# Nanobody mutations at a mixed helix, strand and loop surface

The binder, a nanobody, covered a surface of its target made up of a helical stretch with aromatic and acidic side chains, neighboring strands bearing both charges, and leucine-rich loops. The target was an NADH:ubiquinone oxidoreductase 30kDa subunit domain-containing protein from unclassified Verrucomicrobiota, and the sequence used may be one domain of it.

Target sequence: MRPDRVVDDAELLDRNGFALDAVTGMDWIAENEMEVVYDYFHPADSCRVVVRTRVPRSKPEVPTISQVYPGANWHERETHEFFGIVFLGHPNLTPLLLPEDATYHPLRKDFVA

Starting nanobody: QVQLVESGGGLVRPGGSLRLSCAASGSISSFHAMGWYRQAPGKQRELVARIYKRGRTLYADSVKGRFTISRDNAKNAVYLQMNSLKPEDTAVYYCNALDYRYDGKNYWGQGTQVTVSS

Co-folded model of the target and the binder:
């Protein structure tokens, strides 16, 4: 799915009563891509929707969905910390769990502790 | 204020297993994410495993297939089952919990030592 459509998808799912479960990432280092995975669920019928988008690993940017799902704010900040994926328009991507000055992303496949 | 206490660390031979536990003073059902980190001497702290409120999990590639994170809301605990342990798994393991209600406040345990050595 195209990265520029993640907000439109979030708005459609929100209008249809879906809640956001998680925003996570995946490092496709062999393909030089990062992936953002959005897990949605509908509480009334237990229906789940997974939205996936891939971006270049060298410029891993997607629009924030935090204006549609405020809970995405913390998920996106955490995902940025783990993978280095930039959520454009996010108000604060400083580290949440790592040291304040951390420049490393521990779920990248080329990470060395 | 939430307190996290790790247990289950120790000395084990390569190929062995350990189960780490993280007990919380507050209900873990209120946390949005919990996880395990580790740090070996002279190395950067790294994420080992993460579990989200509805069961989504993440693993570092170095542990995938060998370690399993789980949570038990009734026992108010998070676990890390570590199988097929290798010397490179030697580290202090820290439990972490994130609660978005308190301005994204993180809680860390004191750490438990895991040593994998013949």
């Amino acid at each position: 799915m195209r990265p520029d459509r993640v907000v439109d998808d979030a708005e459609l799912l929100d209008r249809n009563g879906f809640a956001l479960d998680a925003v996570t990432g995946m490092d496709w280092i062999a393909e030089n891509e990062m992936e953002v995975v959005y897990d949605y669920f509908h509480p009334a019928d237990s229906c789940r929707v997974v939205v996936r988008t891939r971006v270049p690993r060298s410029k891993p940017e997607v629009p924030t969905i935090s204006q549609v799902y405020p809970g995405a704010n913390w998920h996106e900040r955490e995902t940025h910390e783990f993978f280095g994926i930039v959520f454009l328009g996010h108000p604060n991507l400083t580290p949440l769990l790592l040291p304040e000055d951390a420049t490393y992303h521990p779920l990248r496949k080329d990470f060395v502790a | 204020q939430v307190q996290l206490v790790e247990s289950g660390g120790g000395l084990v031979r390569p190929g062995g297993s350990l189960r780490l536990s993280c007990a919380a003073s507050g209900s873990i059902s209120s946390f949005h994410a919990m996880g395990w980190y580790r740090q070996a001497p002279g190395k950067q702290r790294e994420l080992v495993a993460r579990i989200y409120k509805r069961g989504r999990t993440l693993y570092a590639d170095s542990v995938k297939g060998r370690f399993t994170i789980s949570r038990d809301n009734a026992k108010n605990a998070v676990y890390l089952q570590m199988n097929s342990l290798k010397p490179e798994d030697t580290a202090v393991y820290y439990c972490n919990a994130l609660d978005y209600r308190y301005d994204g406040k993180n809680y860390w345990g004191q750490g438990t030592q895991v040593t994998v050595s013949s």

All complexes were modeled, and every binding outcome was predicted from those models rather than measured. Residues are numbered sequentially along each chain, not by an antibody scheme. Each mutant was made from and compared with the parent, the best design up to that point.

## 1. N106V

Binder N106, in CDR3, lay against target L97 and hydrogen-bonded to the backbone of target L96. Replacing it with valine was predicted to strengthen binding, and the mutant became the parent. V106 gave up the hydrogen bond but touched both leucines, suggesting that nonpolar contact was worth more on this loop.

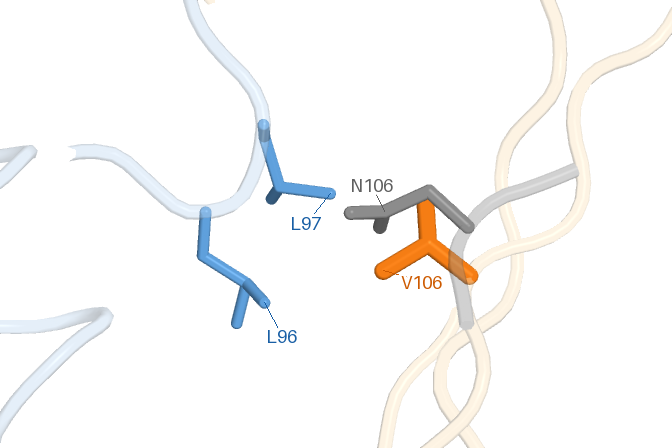
N106V beside target L96 and L97, with the old side chain gray, the new one orange and target residues blue. Dashes in these pictures mark polar contacts in a single prediction; the text goes by what most predictions agree on, which may be fewer bonds.

## 2. Y52R

In CDR2, binder Y52 contacted target A22, T24, H75 and E78, and hydrogen-bonded to E78. Arginine here was expected to reduce affinity. The mutant could not be placed reliably on the target. Although arginine can pair with glutamate, its flexible chain was probably a poor substitute for the ring.

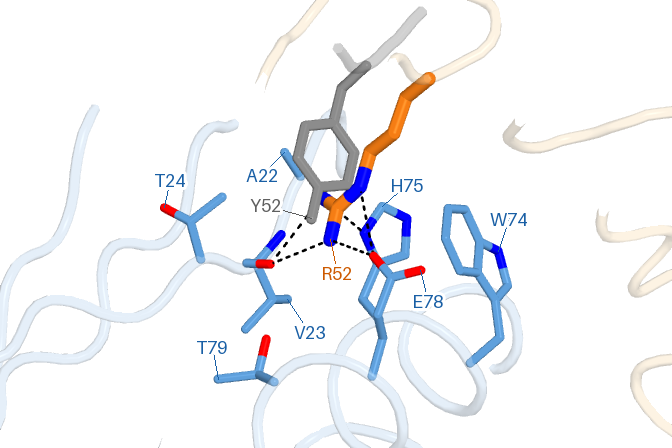
Y52R with target A22, V23, T24, W74, H75, E78 and T79.

## 3. D103M

Binder D103, in CDR3, only grazed target W74. The predicted effect of methionine was negative, and no dependable binding mode emerged. So light an original contact did not explain the loss.

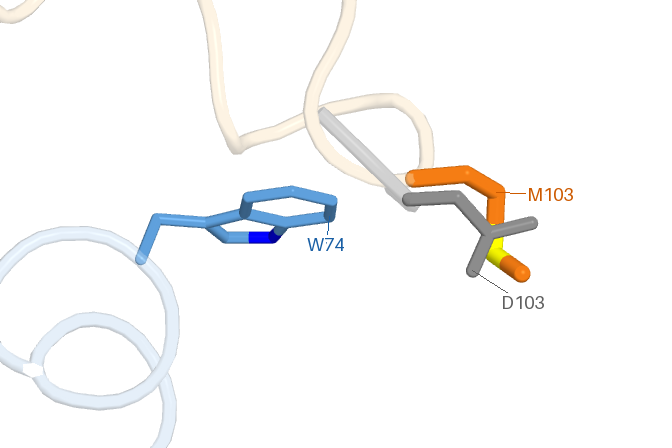
D103M near target W74.

## 4. R56H

Binder R56, in CDR2, lay across target T24, V37 and D39, hydrogen-bonding to T24 and forming a salt bridge with D39. It also sat near the like-charged target R52. Histidine was expected to hurt, and the mutant's orientation was uncertain. Shorter and mostly neutral, histidine presumably could not sustain the salt bridge.

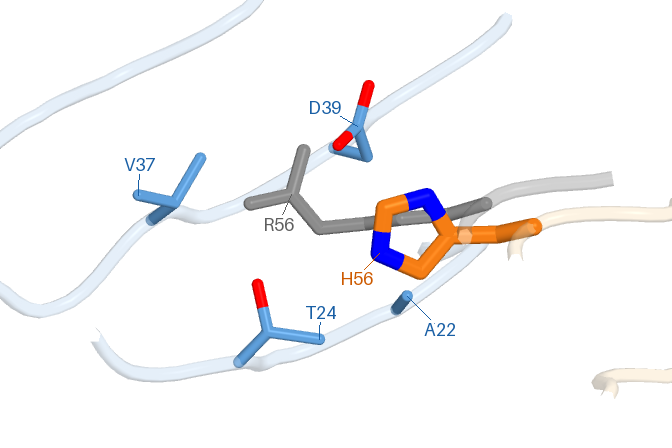
R56H with target A22, T24, V37 and D39.

## 5. R50M

Binder R50, also in CDR2, rested against target E78 and F82 and formed a salt bridge with E78. Methionine was predicted to weaken binding greatly, and the complex could not be modeled with confidence. Methionine offers a long chain without a charge, which pointed to the salt bridge as the important feature.

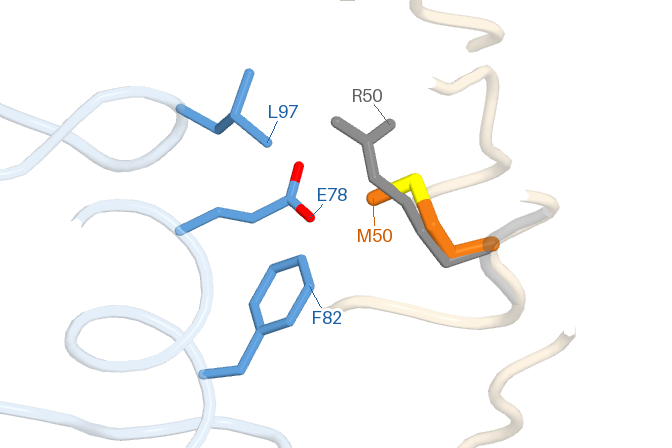
R50M laid onto the parent's pose, with target E78, F82 and L97.

## 6. R50Y

This mutant placed tyrosine where binder R50 met target E78 and F82. The predicted effect was strongly negative, again without a trustworthy placement. A ring and a hydroxyl group apparently could not replace a positive charge opposite the glutamate.

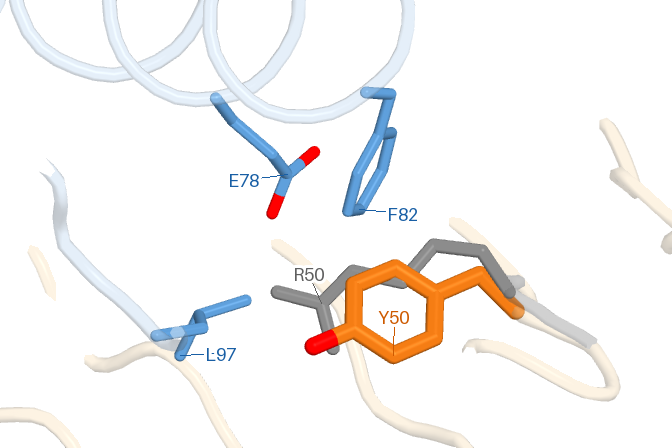
R50Y laid onto the parent's pose, with target E78, F82 and L97.

## 7. D103G

Glycine removed the side chain of binder D103, which had brushed target W74. The mutation was expected to reduce affinity and left the binding mode unresolved. Because both methionine and glycine fared worse, the aspartate may have supported the shape of CDR3, though its target contacts did not show this.

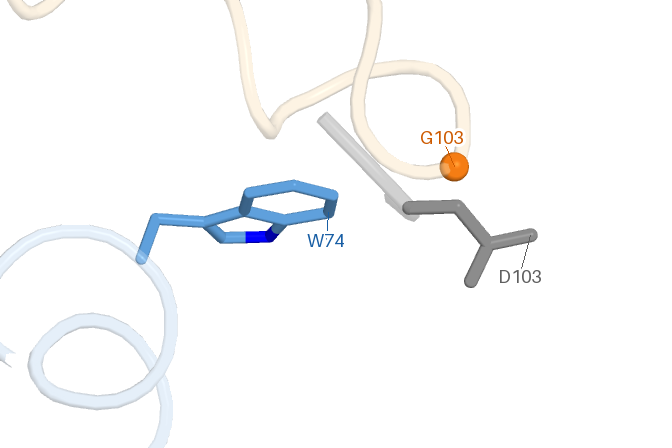
D103G near target W74.

## 8. Y100L

Binder Y100, in CDR3, sat against target W74 and H75 and hydrogen-bonded to H75. Leucine was predicted to weaken binding. L100 still touched both residues but made no hydrogen bond, and binder K43 lost contact with target A113. Nonpolar bulk alone seemed insufficient at a site suited to a ring with a polar tip.

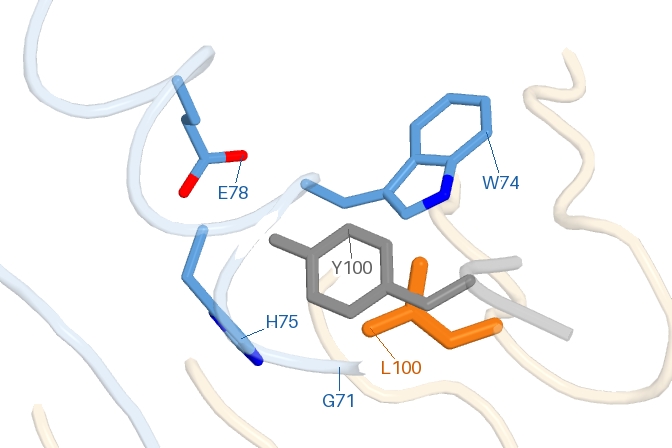
Y100L with target G71, W74, H75 and E78.

## 9. Y52S

Serine replaced binder Y52, which spanned target A22, T24, H75 and E78 and hydrogen-bonded to the last. This was expected to hurt severely, and no reliable complex was obtained. Serine retains a hydroxyl group but was probably too short to reach E78 or fill the ring's space.

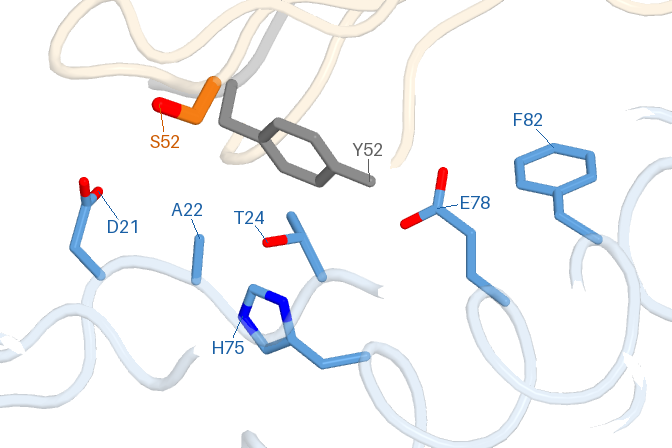
Y52S with target D21, A22, T24, H75, E78 and F82.

## 10. L98A

Binder L98, in CDR3, leaned on target L96. Shortening it to alanine was expected to enhance affinity, and the mutation was carried forward with N106V.

A98 made no consistent target contact, but the interface shifted around it. Binder Y100 gained contact and a hydrogen bond with target E78, and binder H32 reached target H75. Lost were the contacts of binder K43 and E46 with target A113 and F111, respectively, and the hydrogen bond from binder R56 to target T24. The smaller side chain may have let the loops settle against the target helix.

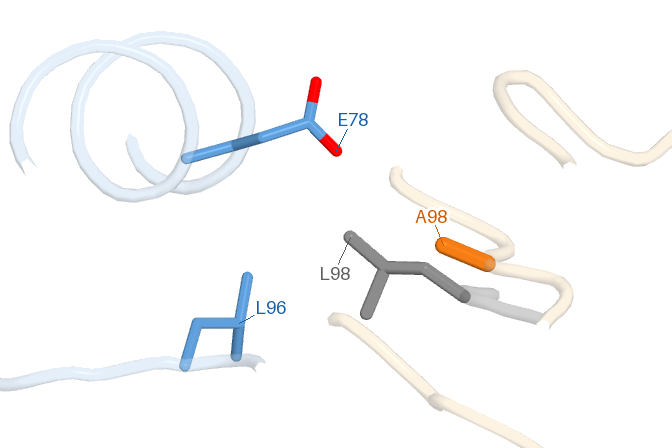
L98A with target E78 and L96.

## 11. N96Y

Binder N96, at the base of CDR3, had only marginal contact with target L97. Tyrosine was expected to reduce affinity sharply.

Y96 did lie against target L97, while binder Y37 gained a hydrogen bond to target E81 and binder E46 regained target F111. However, binder Y52 no longer rested against target E78, and the backbone hydrogen bond from binder Y102 to target W74 disappeared. The added bulk probably displaced more valuable contacts than it created.

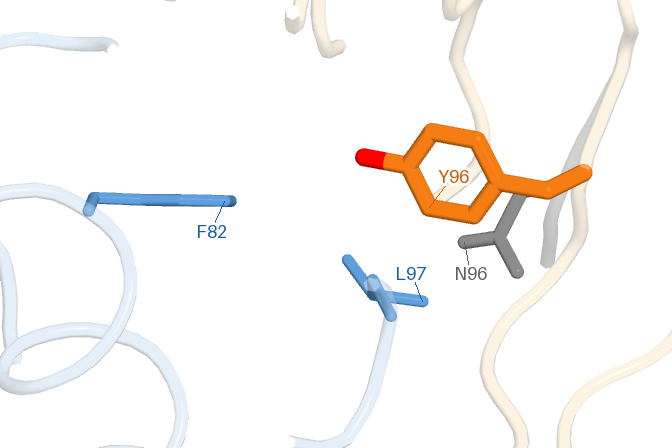
N96Y with target F82 and L97.

## 12. A33T

In CDR1, binder A33 lightly touched target E78. The predicted effect of threonine was negative. T33 grazed target H75 instead, and binder H32 lost its contact with that histidine. Binder R50 and Y52 gained packing with target E78 and H75, respectively, so the contacts gave no clear explanation. A branched side chain may have crowded the site.

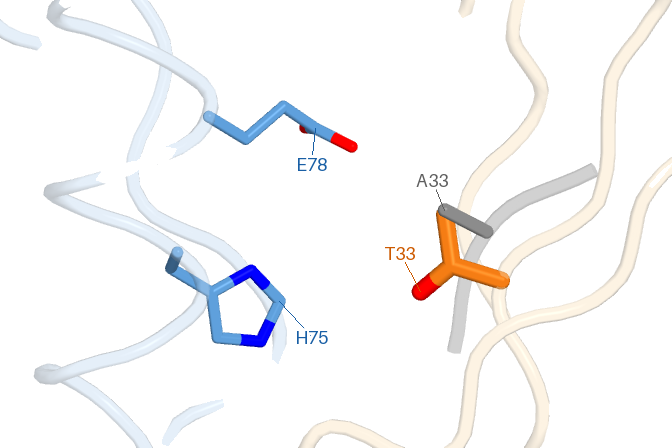
A33T with target H75 and E78.

## 13. G104N

Binder G104, in CDR3, just reached target W74. Asparagine was predicted to weaken binding. N104 made fuller contact with the tryptophan, but the backbone of binder Y102 lost its hydrogen bond to it. Glycine's small size or backbone freedom probably allowed the loop to form that bond.

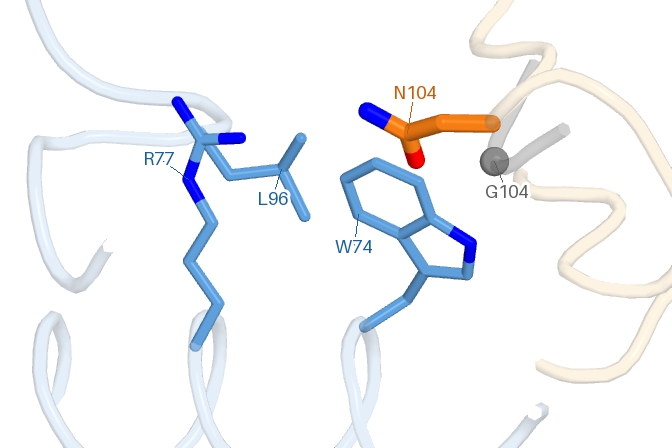
G104N with target W74, R77 and L96.

## 14. R101S

Binder R101, in CDR3, had no persistent contact with the target. Serine was expected to help, and the mutation joined N106V and L98A in the parent. S101 only skimmed target G71, while binder R54 gained a salt bridge to target D21. The benefit was probably indirect, with removal of a large side chain allowing a better fit elsewhere.

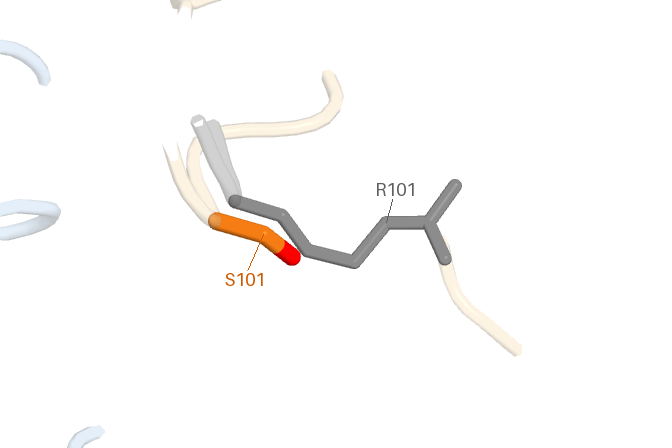
R101S, with no target residue close enough to be drawn.

## 15. Y52H

In this parent, binder Y52 contacted target A22, T24 and E78 and hydrogen-bonded to E78. Histidine was expected to reduce affinity.

H52 kept the hydrogen bond and the contacts with target A22 and T24, but no longer lay against E78, which binder R50 now did. Binder Q44 lost contact with target Y104, and binder R45 lost its backbone hydrogen bond to the same residue. The hydrogen bond to E78 was evidently not enough, perhaps because the smaller ring seated the nanobody differently.

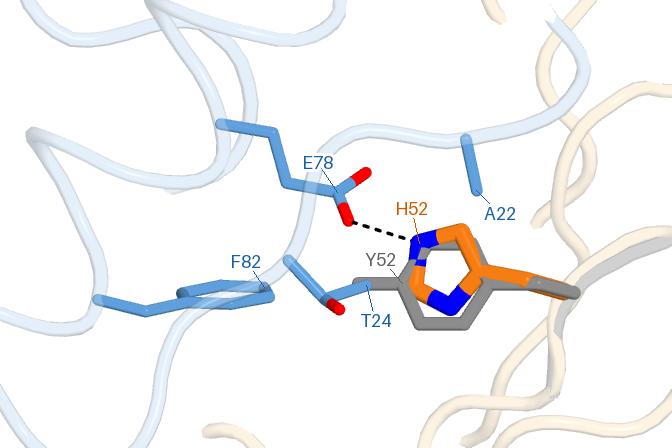
Y52H with target A22, T24, E78 and F82.

## 16. R56G

Binder R56 touched target T24 and formed a salt bridge with target D39, close to the like charges of target R48 and R52. Glycine was expected to hurt. G56 had no lasting target contact, and binder Y37 lost target F82. Together with R56H, this suggested that the arginine's reach and salt bridge outweighed the nearby repulsion.

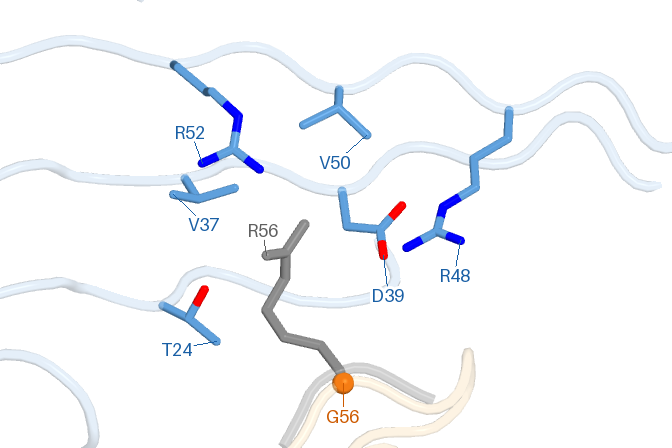
R56G with target T24, V37, D39, R48, V50 and R52.

## 17. Y52W

Tryptophan enlarged the ring of binder Y52, which lay against target A22, T24 and E78 and hydrogen-bonded to E78. The predicted effect was negative.

W52 retained target A22 and T24 but lost both interactions with E78. Binder R50 gained packing with that glutamate, while binder R56 and L58 lost contact with target T24 and F82, respectively. Across the substitutions tried here, only tyrosine appeared to combine a fitting ring with a well-placed hydrogen-bond donor.

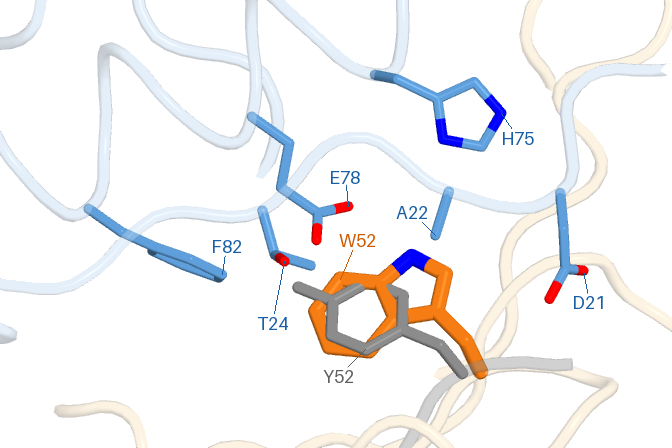
Y52W with target D21, A22, T24, H75, E78 and F82.

## 18. S101W

Binder S101 made only glancing contact with target G71. Tryptophan was predicted to weaken binding substantially. The backbone of W101 hydrogen-bonded to target W74, but the salt bridge between binder R54 and target D21 was lost. That bridge was absent with either arginine or tryptophan at this position, consistent with an indirect cost of bulk.

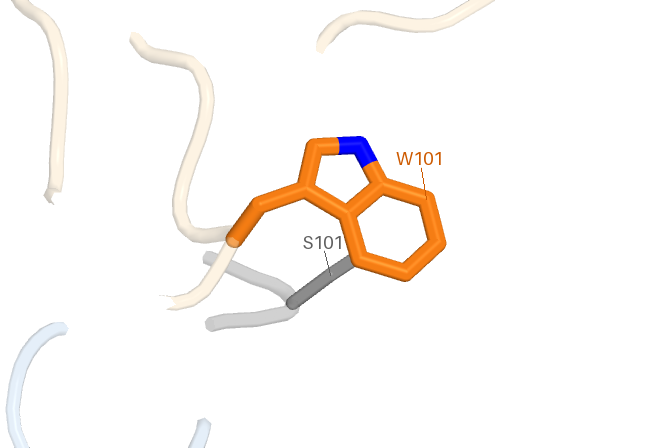
S101W, with no target residue near enough to be drawn.

## 19. Y100P

Binder Y100 now contacted target W74, H75, E78 and L96 and hydrogen-bonded to E78. Proline was expected to reduce affinity markedly.

P100 only brushed target W74, although binder A98 came into contact with it. The backbone hydrogen bond from binder Y102 to target W74 was lost, and binder R54 gave up its salt bridge with target D21 and approached the like-charged target R48. Proline, like leucine, lacks the aromatic ring and hydroxyl group, and it probably also distorted the loop.

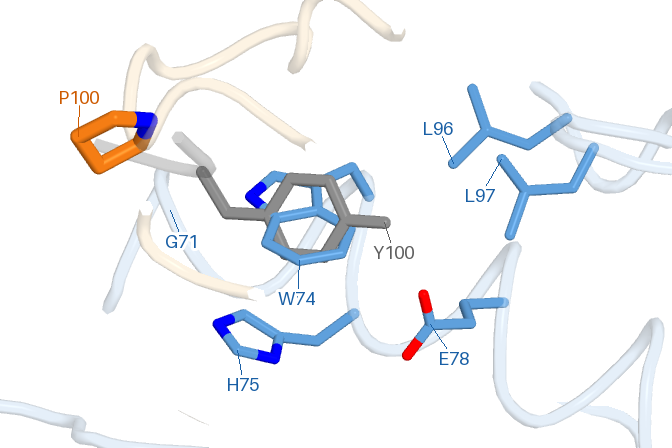
Y100P with target G71, W74, H75, E78, L96 and L97.

## The final design

The best design was L98A+R101S+N106V. It had a confidently modeled interface and was predicted to bind far more strongly than the starting nanobody.

Final nanobody: QVQLVESGGGLVRPGGSLRLSCAASGSISSFHAMGWYRQAPGKQRELVARIYKRGRTLYADSVKGRFTISRDNAKNAVYLQMNSLKPEDTAVYYCNAADYSYDGKVYWGQGTQVTVSS

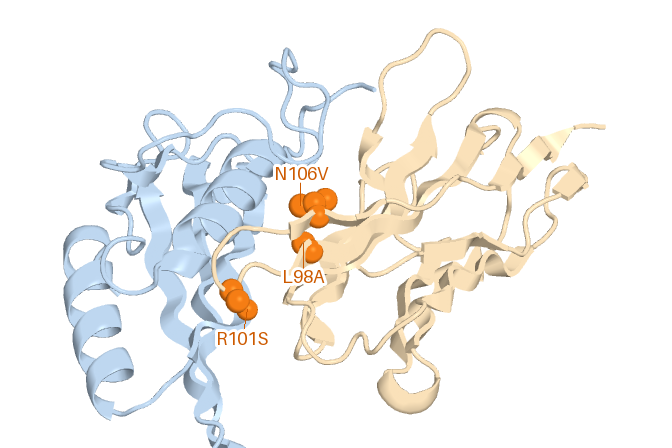
The whole final complex, with the target pale blue, the binder pale orange and the side chains that differ from the start as orange spheres.

## What the predictions favored

The predictions favored a binder built around target E78, with arginine at binder position 50 for a salt bridge and tyrosines at 52 and 100 for ring contact and hydrogen bonds. On the target strands, they favored arginine at binder position 56 opposite D39. Binder R54 also paired with target D21, although it was never mutated.

The target's L96 and L97 suited a compact nonpolar residue, valine, at binder position 106. Binder Y37, L47, L58 and W108 covered the hydrophobic surface around target F82, L97 and L107, and binder D61 paired with target K109, but these positions were untested.

Elsewhere, small side chains were preferred: alanine at binder positions 33 and 98, serine at 101 and glycine at 104. Aspartate was preferred at 103 for reasons the contacts left unclear. The predictions argued against removing the charge at 50 or 56, replacing the tyrosine at 52 or 100, and adding bulk at 96 or 101. A new local contact tended not to help when it came at the expense of established ones.